Interface variants of a minibinder against human Cyclin-F

Target, the cyclin N-terminal domain of human Cyclin-F: QASQAVSKQQVFSVQKGLNDTMRYILIDWLVEVATMKDFTSLCLHLTVECVDRYLRRRLVPRYRLQLLGIACMVICTRFISKEILTIREAVWLTDNTYKYEDLVRMMGEIVSALEGKI

Starting design, a 77-residue helical minibinder: MMSLKDAEAQFEEYKADPNVSDKAVHDLIKALIARHAASNDSEEKRRVVNLAMQVFVEFRKFFTEDDVEEALDKLFN

Backbone model:
């Protein structure tokens, strides 16, 4: 619980309307995706790290949280997985909640917000 | 080889041009991929990737999904 409190303060310092519960709901879903696609636990860990790094720097409306999560996964699979997550697959996994262009734009925004390599 | 600054300027020029060609936009993506491969600076690589994503969004109709995936293989490495 102490680690959750510290994560909440650090991760959500710039956020409005997002909380730790919403983050864990997102993570649970990302676990389901990683399981379905047979991505490694390292891939999942780096995805969550990417999400947290982004949340510390940019305000994210609630309705785009899933977009952020899946876009982070698309990026991370290209660095460390033998199997990649394509943009088309990512759109489909969100039940078409977002458009293809939304994924591409979010990937650019993620790269722009993170100062180091993923 | 095109510099990142020149690529940024070219992107702005193409955005303002209602008659920009398919070839011109594809050549810009190729130049960005080449810049990425040649760069030893992680910040420059990051900015190149960001610009490439902006090109894909702005000129979506000129690129197939396969075009985008092929570029990603080269830009996220």
């Amino acid at each position: 619980q102490a680690s959750q409190a510290v994560s909440k303060q650090q991760v959500f310092s710039v956020q409005k309307g997002l909380n730790d519960t919403m983050r864990y709901i997102l993570i649970d879903w990302l676990v389901e995706v990683a399981t379905m696609k047979d991505f490694t636990s390292l891939c999942l860990h780096l995805t969550v790290e990417c999400v947290d790094r982004y949340l510390r720097r940019r305000l994210v409306p609630r309705y785009r949280l899933q977009l952020l999560g899946i876009a982070c996964m698309v990026i991370c699979t290209r660095f460390i997985s033998k199997e990649i997550l394509t943009i088309r697959e990512a759109v489909w996994l969100t039940d078409n909640t977002y458009k293809y262009e939304d994924l591409v734009r979010m990937m650019g925004e993620i790269v722009s917000a993170l100062e180091g390599k993923i | 080889m095109m510099s990142l600054k020149d690529a940024e300027a070219q992107f702005e020029e193409y955005k303002a041009d209602p008659n920009v060609s398919d070839k011109a936009v594809h050549d810009l993506i190729k130049a960005l991929i080449a810049r990425h491969a040649a760069s030893n600076d992680s910040e420059e690589k990051r900015r190149v990737v960001n610009l490439a994503m902006q090109v894909f969004v702005e000129f979506r109709k000129f690129f197939t999904e396969d075009d985008v995936e092929e570029a990603l293989d080269k830009l996220f490495n």

The site centres on a largely nonpolar helical surface formed by target I75, F79, I87, V104, M107, G108 and V111. Around it lie R78, R88, Y100, E101, R105 and S112, and a loop carrying E115, G116 and K117. All structures and binding effects are computed with a model rather than measured.

Each round applies its edits to the best design so far, called the reference, which is initially the starting design. Edits always refer to binder residues.

Round 1 combines V57E in helix 3 with F76L in helix 4. V57 rests against target V104 and R105, while F76 reaches target I75, R78, F79, M107 and V111. Computed binding goes down sharply, and the reference is unchanged. E57 forms a salt bridge with target R105 but leaves V104, L76 retains only target R78, and binder D73 loses its salt bridge to that arginine. The new charge pair probably cannot repay the nonpolar contact lost at both positions.

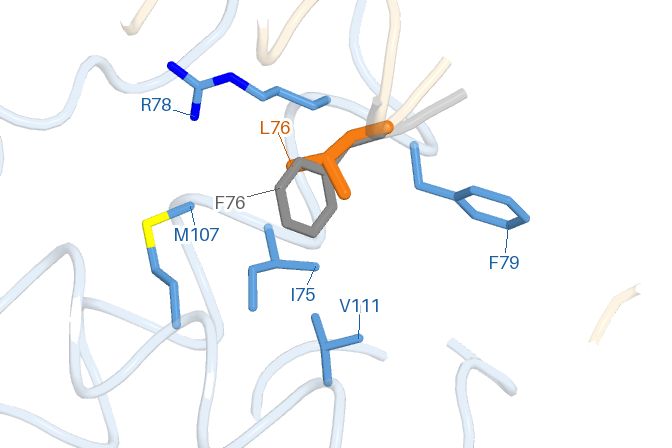
F76L beside target I75, R78, F79, M107 and V111, with the old side chain gray, the new one orange and target residues blue. The close-ups each come from a single predicted structure, whose polar contacts are dashed; the description keeps to bonds found in a majority of the models.

Round 2 introduces M53Y, R60Y and F76W. M53 in helix 3 covers target V104 and G108, loop residue R60 touches target Y100 and pairs with E101, and F76 occupies the patch around target I75. The variant is far less likely to bind, by the model, and is set aside. It cannot be placed reliably, so contacts offer no explanation, although the bulky rings may crowd the interface.

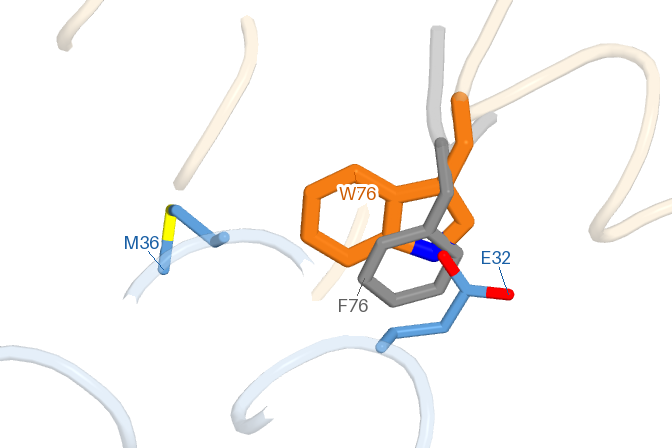
F76W with target E32 and M36, the old binder laid onto the new pose.

Round 3 tests S3T, E69D and F76L. S3 has no lasting target contact, E69 in helix 4 pairs with target R78, touches T86 and hydrogen-bonds to the I87 backbone, and F76 spans its nonpolar patch. The set is predicted to be damaging and is not kept. D69 preserves the glutamate's interactions, whereas L76 reaches only target I75 and F79. Thinner coverage of the patch is a plausible cause, though that edit is not isolated.

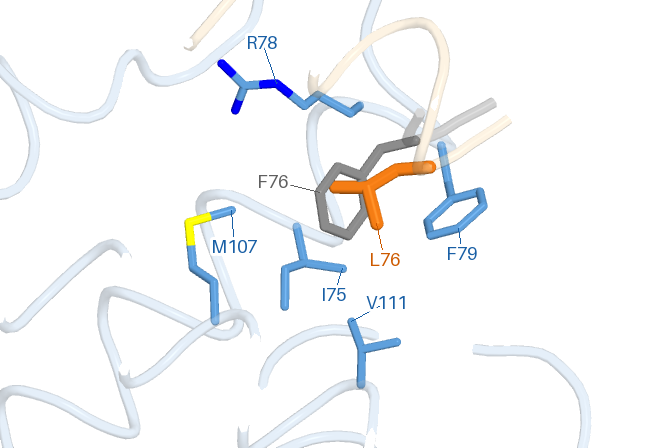
F76L among target I75, R78, F79, M107 and V111.

Round 4 makes V49F, R60M and E69Y. V49 in helix 3 contacts target V111, and R60 and E69 form salt bridges with target E101 and R78, respectively. By the score the result is greatly inferior, so the reference stands. No dependable binding pose emerges. Removing both charged partners while enlarging position 49 may cost both charge and shape complementarity.

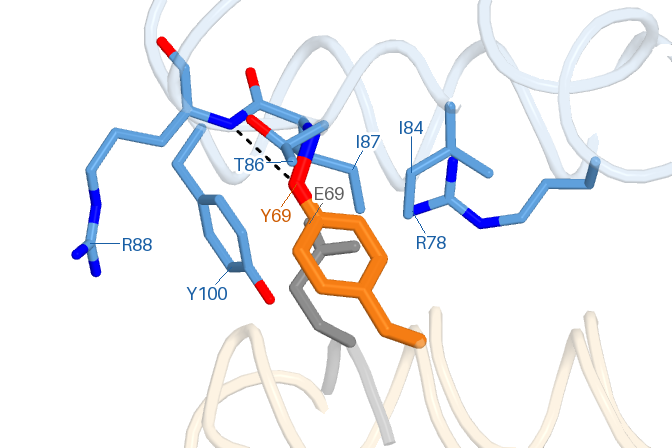
E69Y with target R78, I84, T86, I87, R88 and Y100.

Round 5 brings together K30I, S42E and M53A. Of the old residues, only M53 consistently meets the target, at V104 and G108. The edits are predicted to be tolerated, with no gain, and are not carried forward. A53 still touches target V104, suggesting that methionine's longer reach to G108 is dispensable.

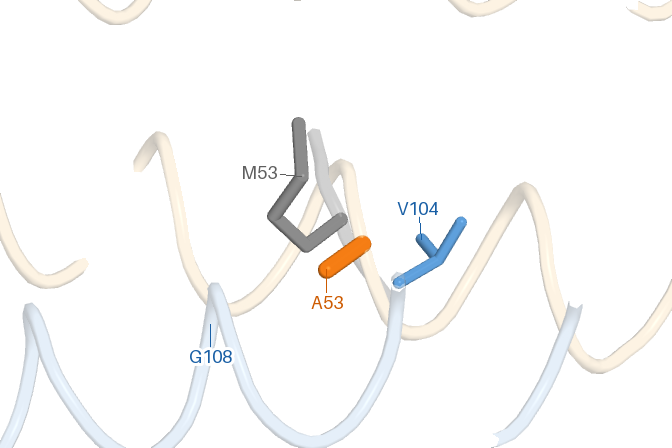
M53A opposite target V104 and G108.

Round 6 pairs V57I with N77M. V57 lies on target V104 and R105, and the terminal N77 grazes target F79. This variant is predicted to bind much more weakly and is dropped. I57 keeps the same partners and M77 brushes target R78. Elsewhere, binder R46 loses target V111 and L114, binder M53 leaves V104, and binder R47 gains a backbone hydrogen bond with target E115 but nears the like-charged K117. Helix 3 may have shifted, as the local contacts do not explain so large a loss.

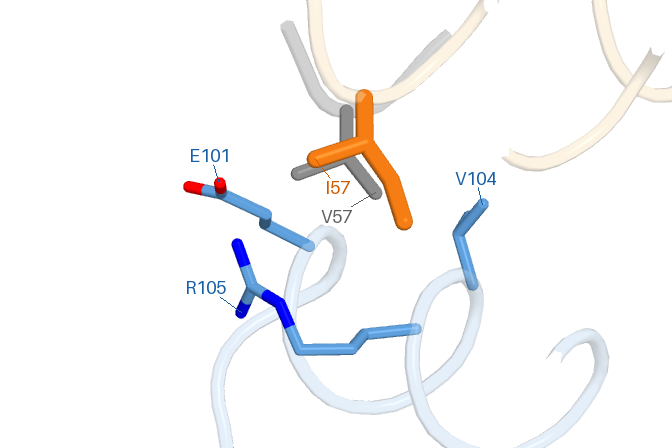
V57I beside target E101, V104 and R105.

Round 7 applies R46F and E69H. R46 in helix 3 touches target V111 and hydrogen-bonds to the L114 backbone, while E69 engages target R78, T86 and I87. Computed binding falls steeply, leaving the reference in place. The pose is too uncertain to interpret, but a mostly neutral histidine would be a poor substitute for the carboxylate facing target R78.

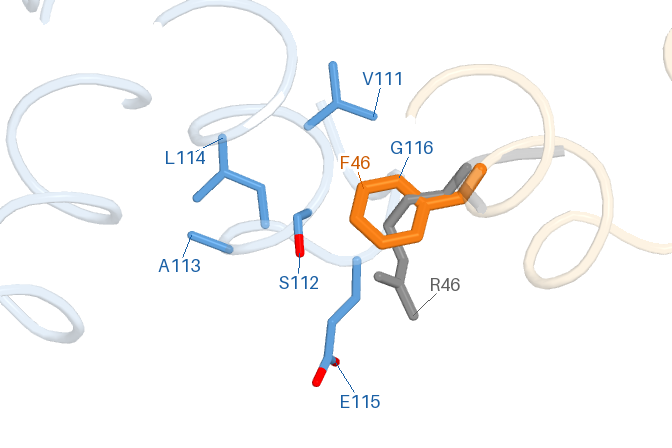
R46F alongside the target segment from V111 to G116.

Round 8 makes L72F and F76L, one turn apart on helix 4. L72 contacts target R78, I87 and M107, and F76 contacts target I75, R78, F79, M107 and V111. The design is predicted to bind more tightly and becomes the reference. F72 now lies against target I75, R78 and M107, L76 covers target R78 and F79, and binder E69 gains packing against I87. Since F76L accompanied losses earlier, the ring at 72 probably compensates by taking over part of the patch.

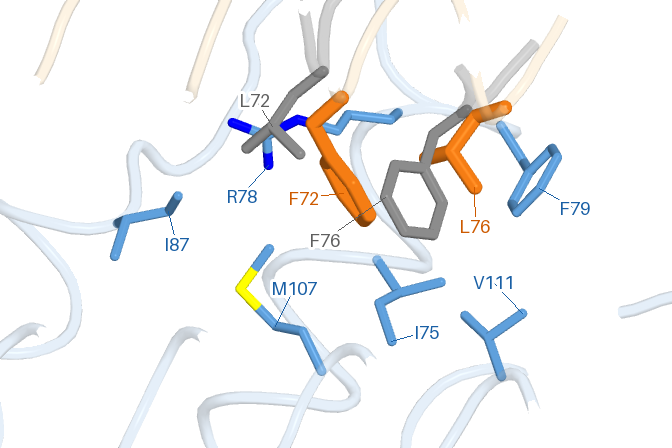
L72F and F76L with target I75, R78, F79, I87, M107 and V111.

Round 9 tests R46Y, N50K and R60I. R46 meets target V111 and L114, N50 in helix 3 sits over target G108 and S112, and R60 engages target Y100 and E101. The combination is predicted to be severely damaging and is discarded. Y46 reaches target V111, E115 and G116 without the backbone hydrogen bond, K50 only skims S112, and I60 touches E101 without a salt bridge. Binder V49 loses target V111, and binder M53 and V57 lose V104, so the tyrosine may be displacing helix 3.

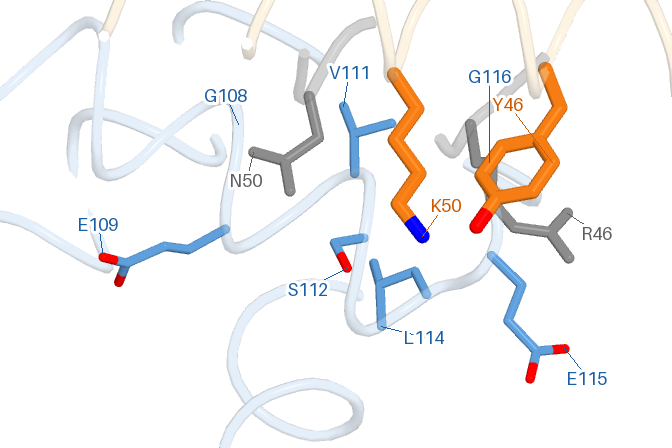
R46Y and N50K near target G108, V111, S112, L114, E115 and G116.

Round 10 introduces E43K in helix 3 and N77Q at the C terminus, where neither old residue holds a steady target contact. The model rates this variant more likely to bind, and both edits join the reference. The new residues also lack steady contacts, leaving the gain unexplained. A longer-range attraction between K43 and target E115 is one possibility.

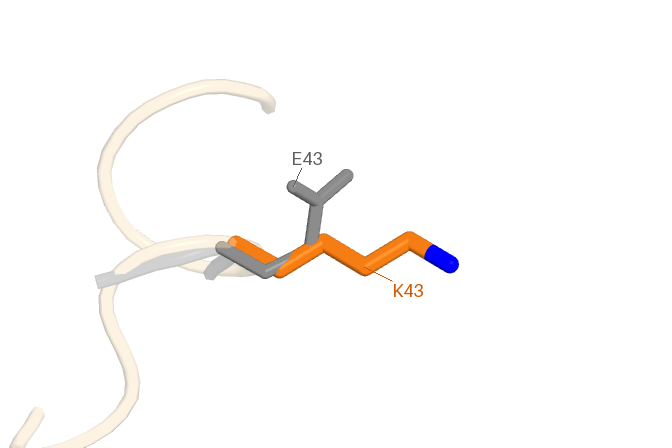
E43K, with no target residue close enough to be drawn.

Round 11 combines A37K, at a helix 2 position off the interface, with N50K, where asparagine lies over target G108 and S112. Computed binding is essentially level, and neither edit is retained. K37 makes no steady contact, and K50 keeps both of asparagine's partners. Lysine evidently can fit here, which suggests that N50K alone does not account for round 9.

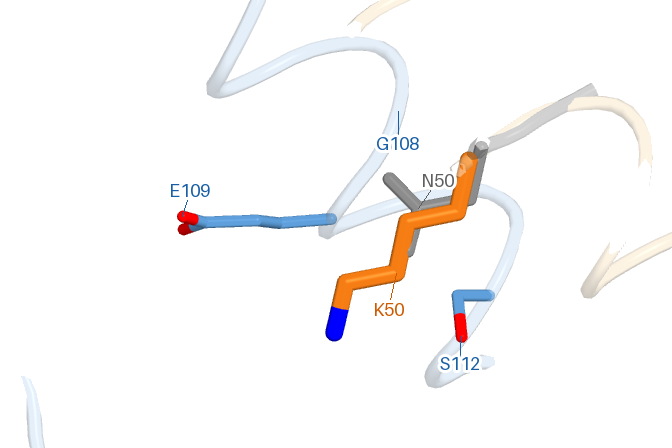
N50K facing target G108, E109 and S112.

Round 12 makes D27Q, R46G and Q54N. D27 and Q54 have no persistent partners, whereas R46 contacts target V111 and the L114 backbone. The variant is superior by the score and replaces the reference. G46 only lightly touches target V111, S112 and G116, and N54 grazes R105. Binder S42 and K43, however, now hydrogen-bond to the backbone of target E115, with S42 also against G116. Removing the long side chain plausibly lets this end of helix 3 approach the loop, though the other edits may contribute.

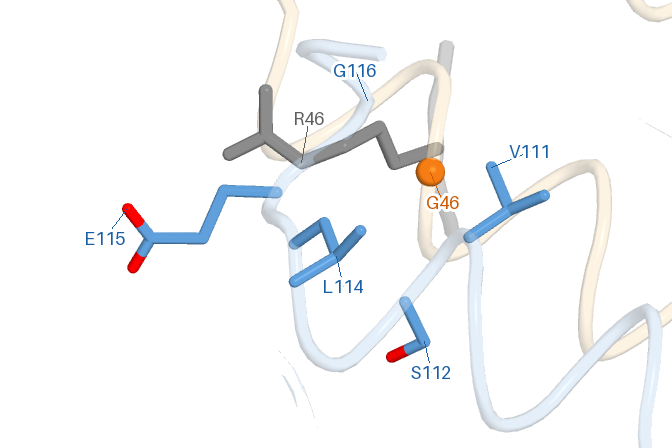
R46G with target V111, S112, L114, E115 and G116.

Round 13 pairs A31D, away from the target in helix 2, with M53A, where methionine covers target V104 and G108. The model finds binding about as likely as before, and the reference stays. A53 retains target V104, while binder F72 trades target I75 and R78 for I87 and V104. The ring may be compensating by moving toward the vacated space.

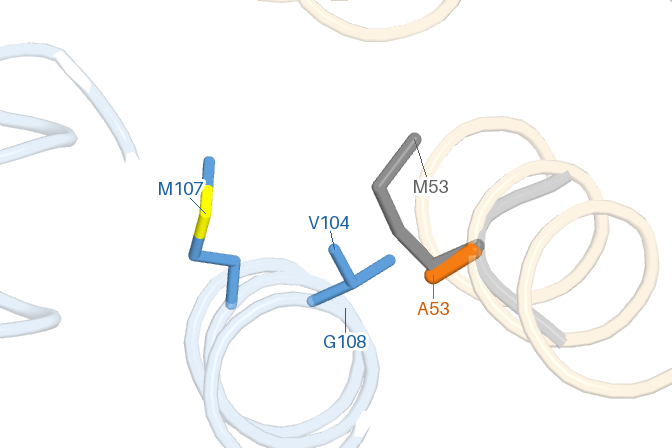
M53A beside target V104, M107 and G108.

Round 14 applies K30I, K43E and L76F. K30 has no steady partner, K43 shares a backbone hydrogen bond with target E115, and L76 touches target R78 and F79. Predicted binding is weaker, so the edits are dropped. I30 stays out of contact, and E43 keeps the hydrogen bond but puts a negative charge beside target E115. F76 meets target I75 and V111 in place of R78 and F79. Charge repulsion, a poorer fit next to binder F72, or both could be responsible.

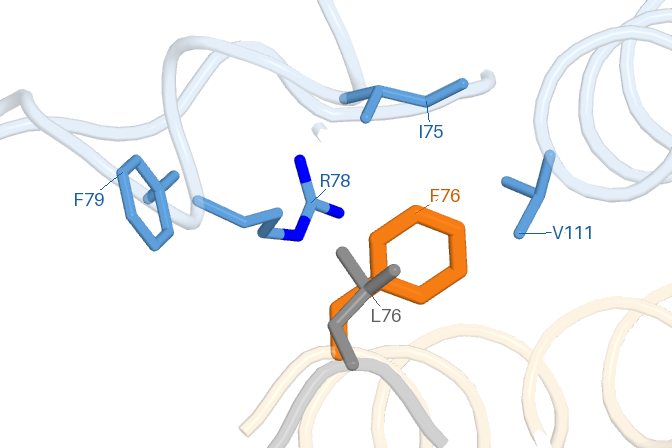
L76F among target I75, R78, F79 and V111.

Round 15 tests G46L and V68Q. G46 lightly contacts target V111, S112 and G116, as V68 in helix 4 does target I87, Y100 and V104. The pair is predicted to be highly damaging and is rejected. The model finds no reliable placement. Leucine may obstruct the approach to the loop, and glutamine may bring a polar group into nonpolar surroundings.

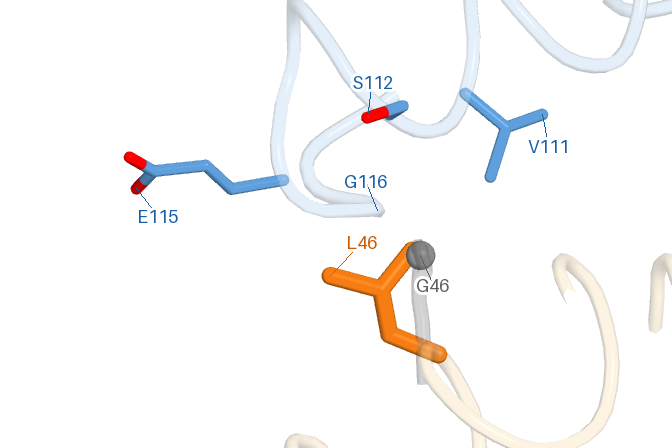
G46L next to target V111, S112, E115 and G116.

Round 16 introduces R60I and F72Y. R60 touches target Y100 and pairs with E101, but also lies near the like-charged R88; F72 rests on target I75, R78 and M107. Computed binding barely moves, and the reference holds. Both new residues preserve the packing, and Y72 adds a hydrogen bond to the target M107 backbone. The salt bridge at 60 appears expendable here, perhaps offset by that bond or by reduced repulsion.

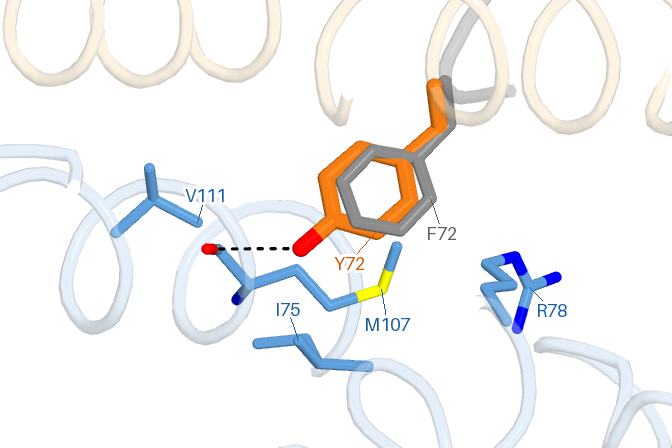
F72Y with target I75, R78, M107 and V111.

Round 17 combines R47E, M53A and E70R. R47 brushes target S112, M53 covers target V104 and G108, and E70 has no stable contact. The variant is comparable by the score and is not adopted. E47 hydrogen-bonds to target S112, as binder N54 does to R105, while R70 remains free. A53 keeps V104 and binder F72 changes partners as in round 13, again suggesting that the interface can adjust to a small residue at 53.

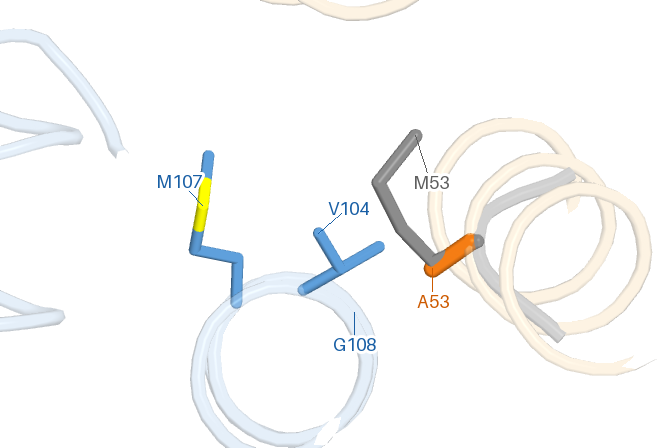
M53A near target V104, M107 and G108.

Round 18 makes F72Y and L76N. F72 contacts target I75, R78 and M107, and L76 contacts target R78 and F79. These edits are predicted to be neutral overall and are not carried forward. Y72 keeps R78 and M107, and N76 touches F79 while hydrogen-bonding to the target R78 backbone. That bond may balance the lost I75 contact and the loss of binder D73's salt bridge.

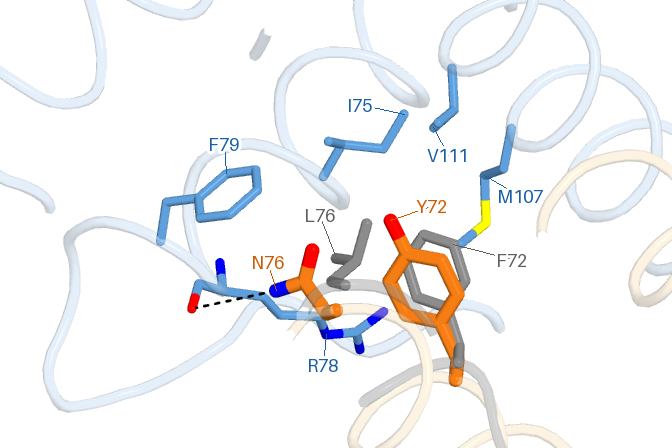
F72Y and L76N beside target I75, R78, F79, M107 and V111.

Round 19 tests F56I, E65D and D66Q. F56 in helix 3 skims target V104, E65 in helix 4 pairs with target R88 and touches Y100, and D66 has no regular partner. Predicted binding is about the same, and the reference is retained. I56 still skims V104, Q66 stays free, and D65 keeps the salt bridge and the Y100 contact, so the shorter acid appears sufficient.

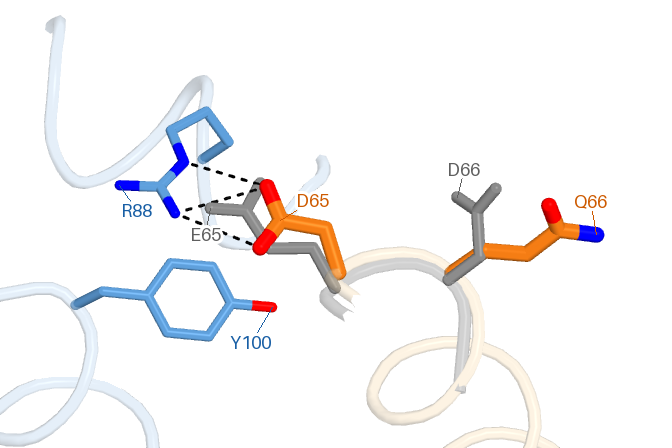
E65D and D66Q with target R88 and Y100.

The best design overall is the round 12 variant, which carries D27Q, E43K, R46G, Q54N, L72F, F76L and N77Q. By the model it is far more likely to bind than the starting design, and its interface is predicted with confidence.

Final sequence: MMSLKDAEAQFEEYKADPNVSDKAVHQLIKALIARHAASNDSKEKGRVVNLAMNVFVEFRKFFTEDDVEEAFDKLLQ

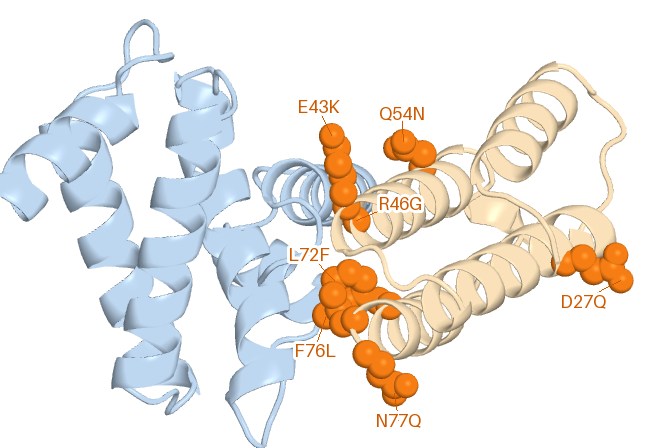
The whole final complex, with the target pale blue, the binder pale orange and side chains that differ from the start as orange spheres.

The predictions favor a nonpolar core with an aromatic residue at binder 72 against target I75, R78 and M107. Beside it, position 76 suits leucine, or asparagine when 72 is tyrosine. Valines at binder 49 and 57 cover target V111 and V104, and 53 accepts methionine or alanine. At the rim, the favored designs place acids at binder 69 and 73 opposite target R78, and at 65 opposite R88, while 60 can be isoleucine rather than arginine alongside Y72. Near the target's E115 loop, they have glycine at binder 46 and lysine at 43, with hydrogen bonds from binder 42 and 43 to the loop backbone.

The predictions disfavor bulky hydrophobic or aromatic residues at 46, shrinking 76 without a ring at 72, and replacing the acid at 69 with a ring. Sets containing V49F, V57E, V57I, V68Q, K43E or several added aromatics also fare poorly in the model. Because every variant carries several edits, these preferences are inferences from combinations.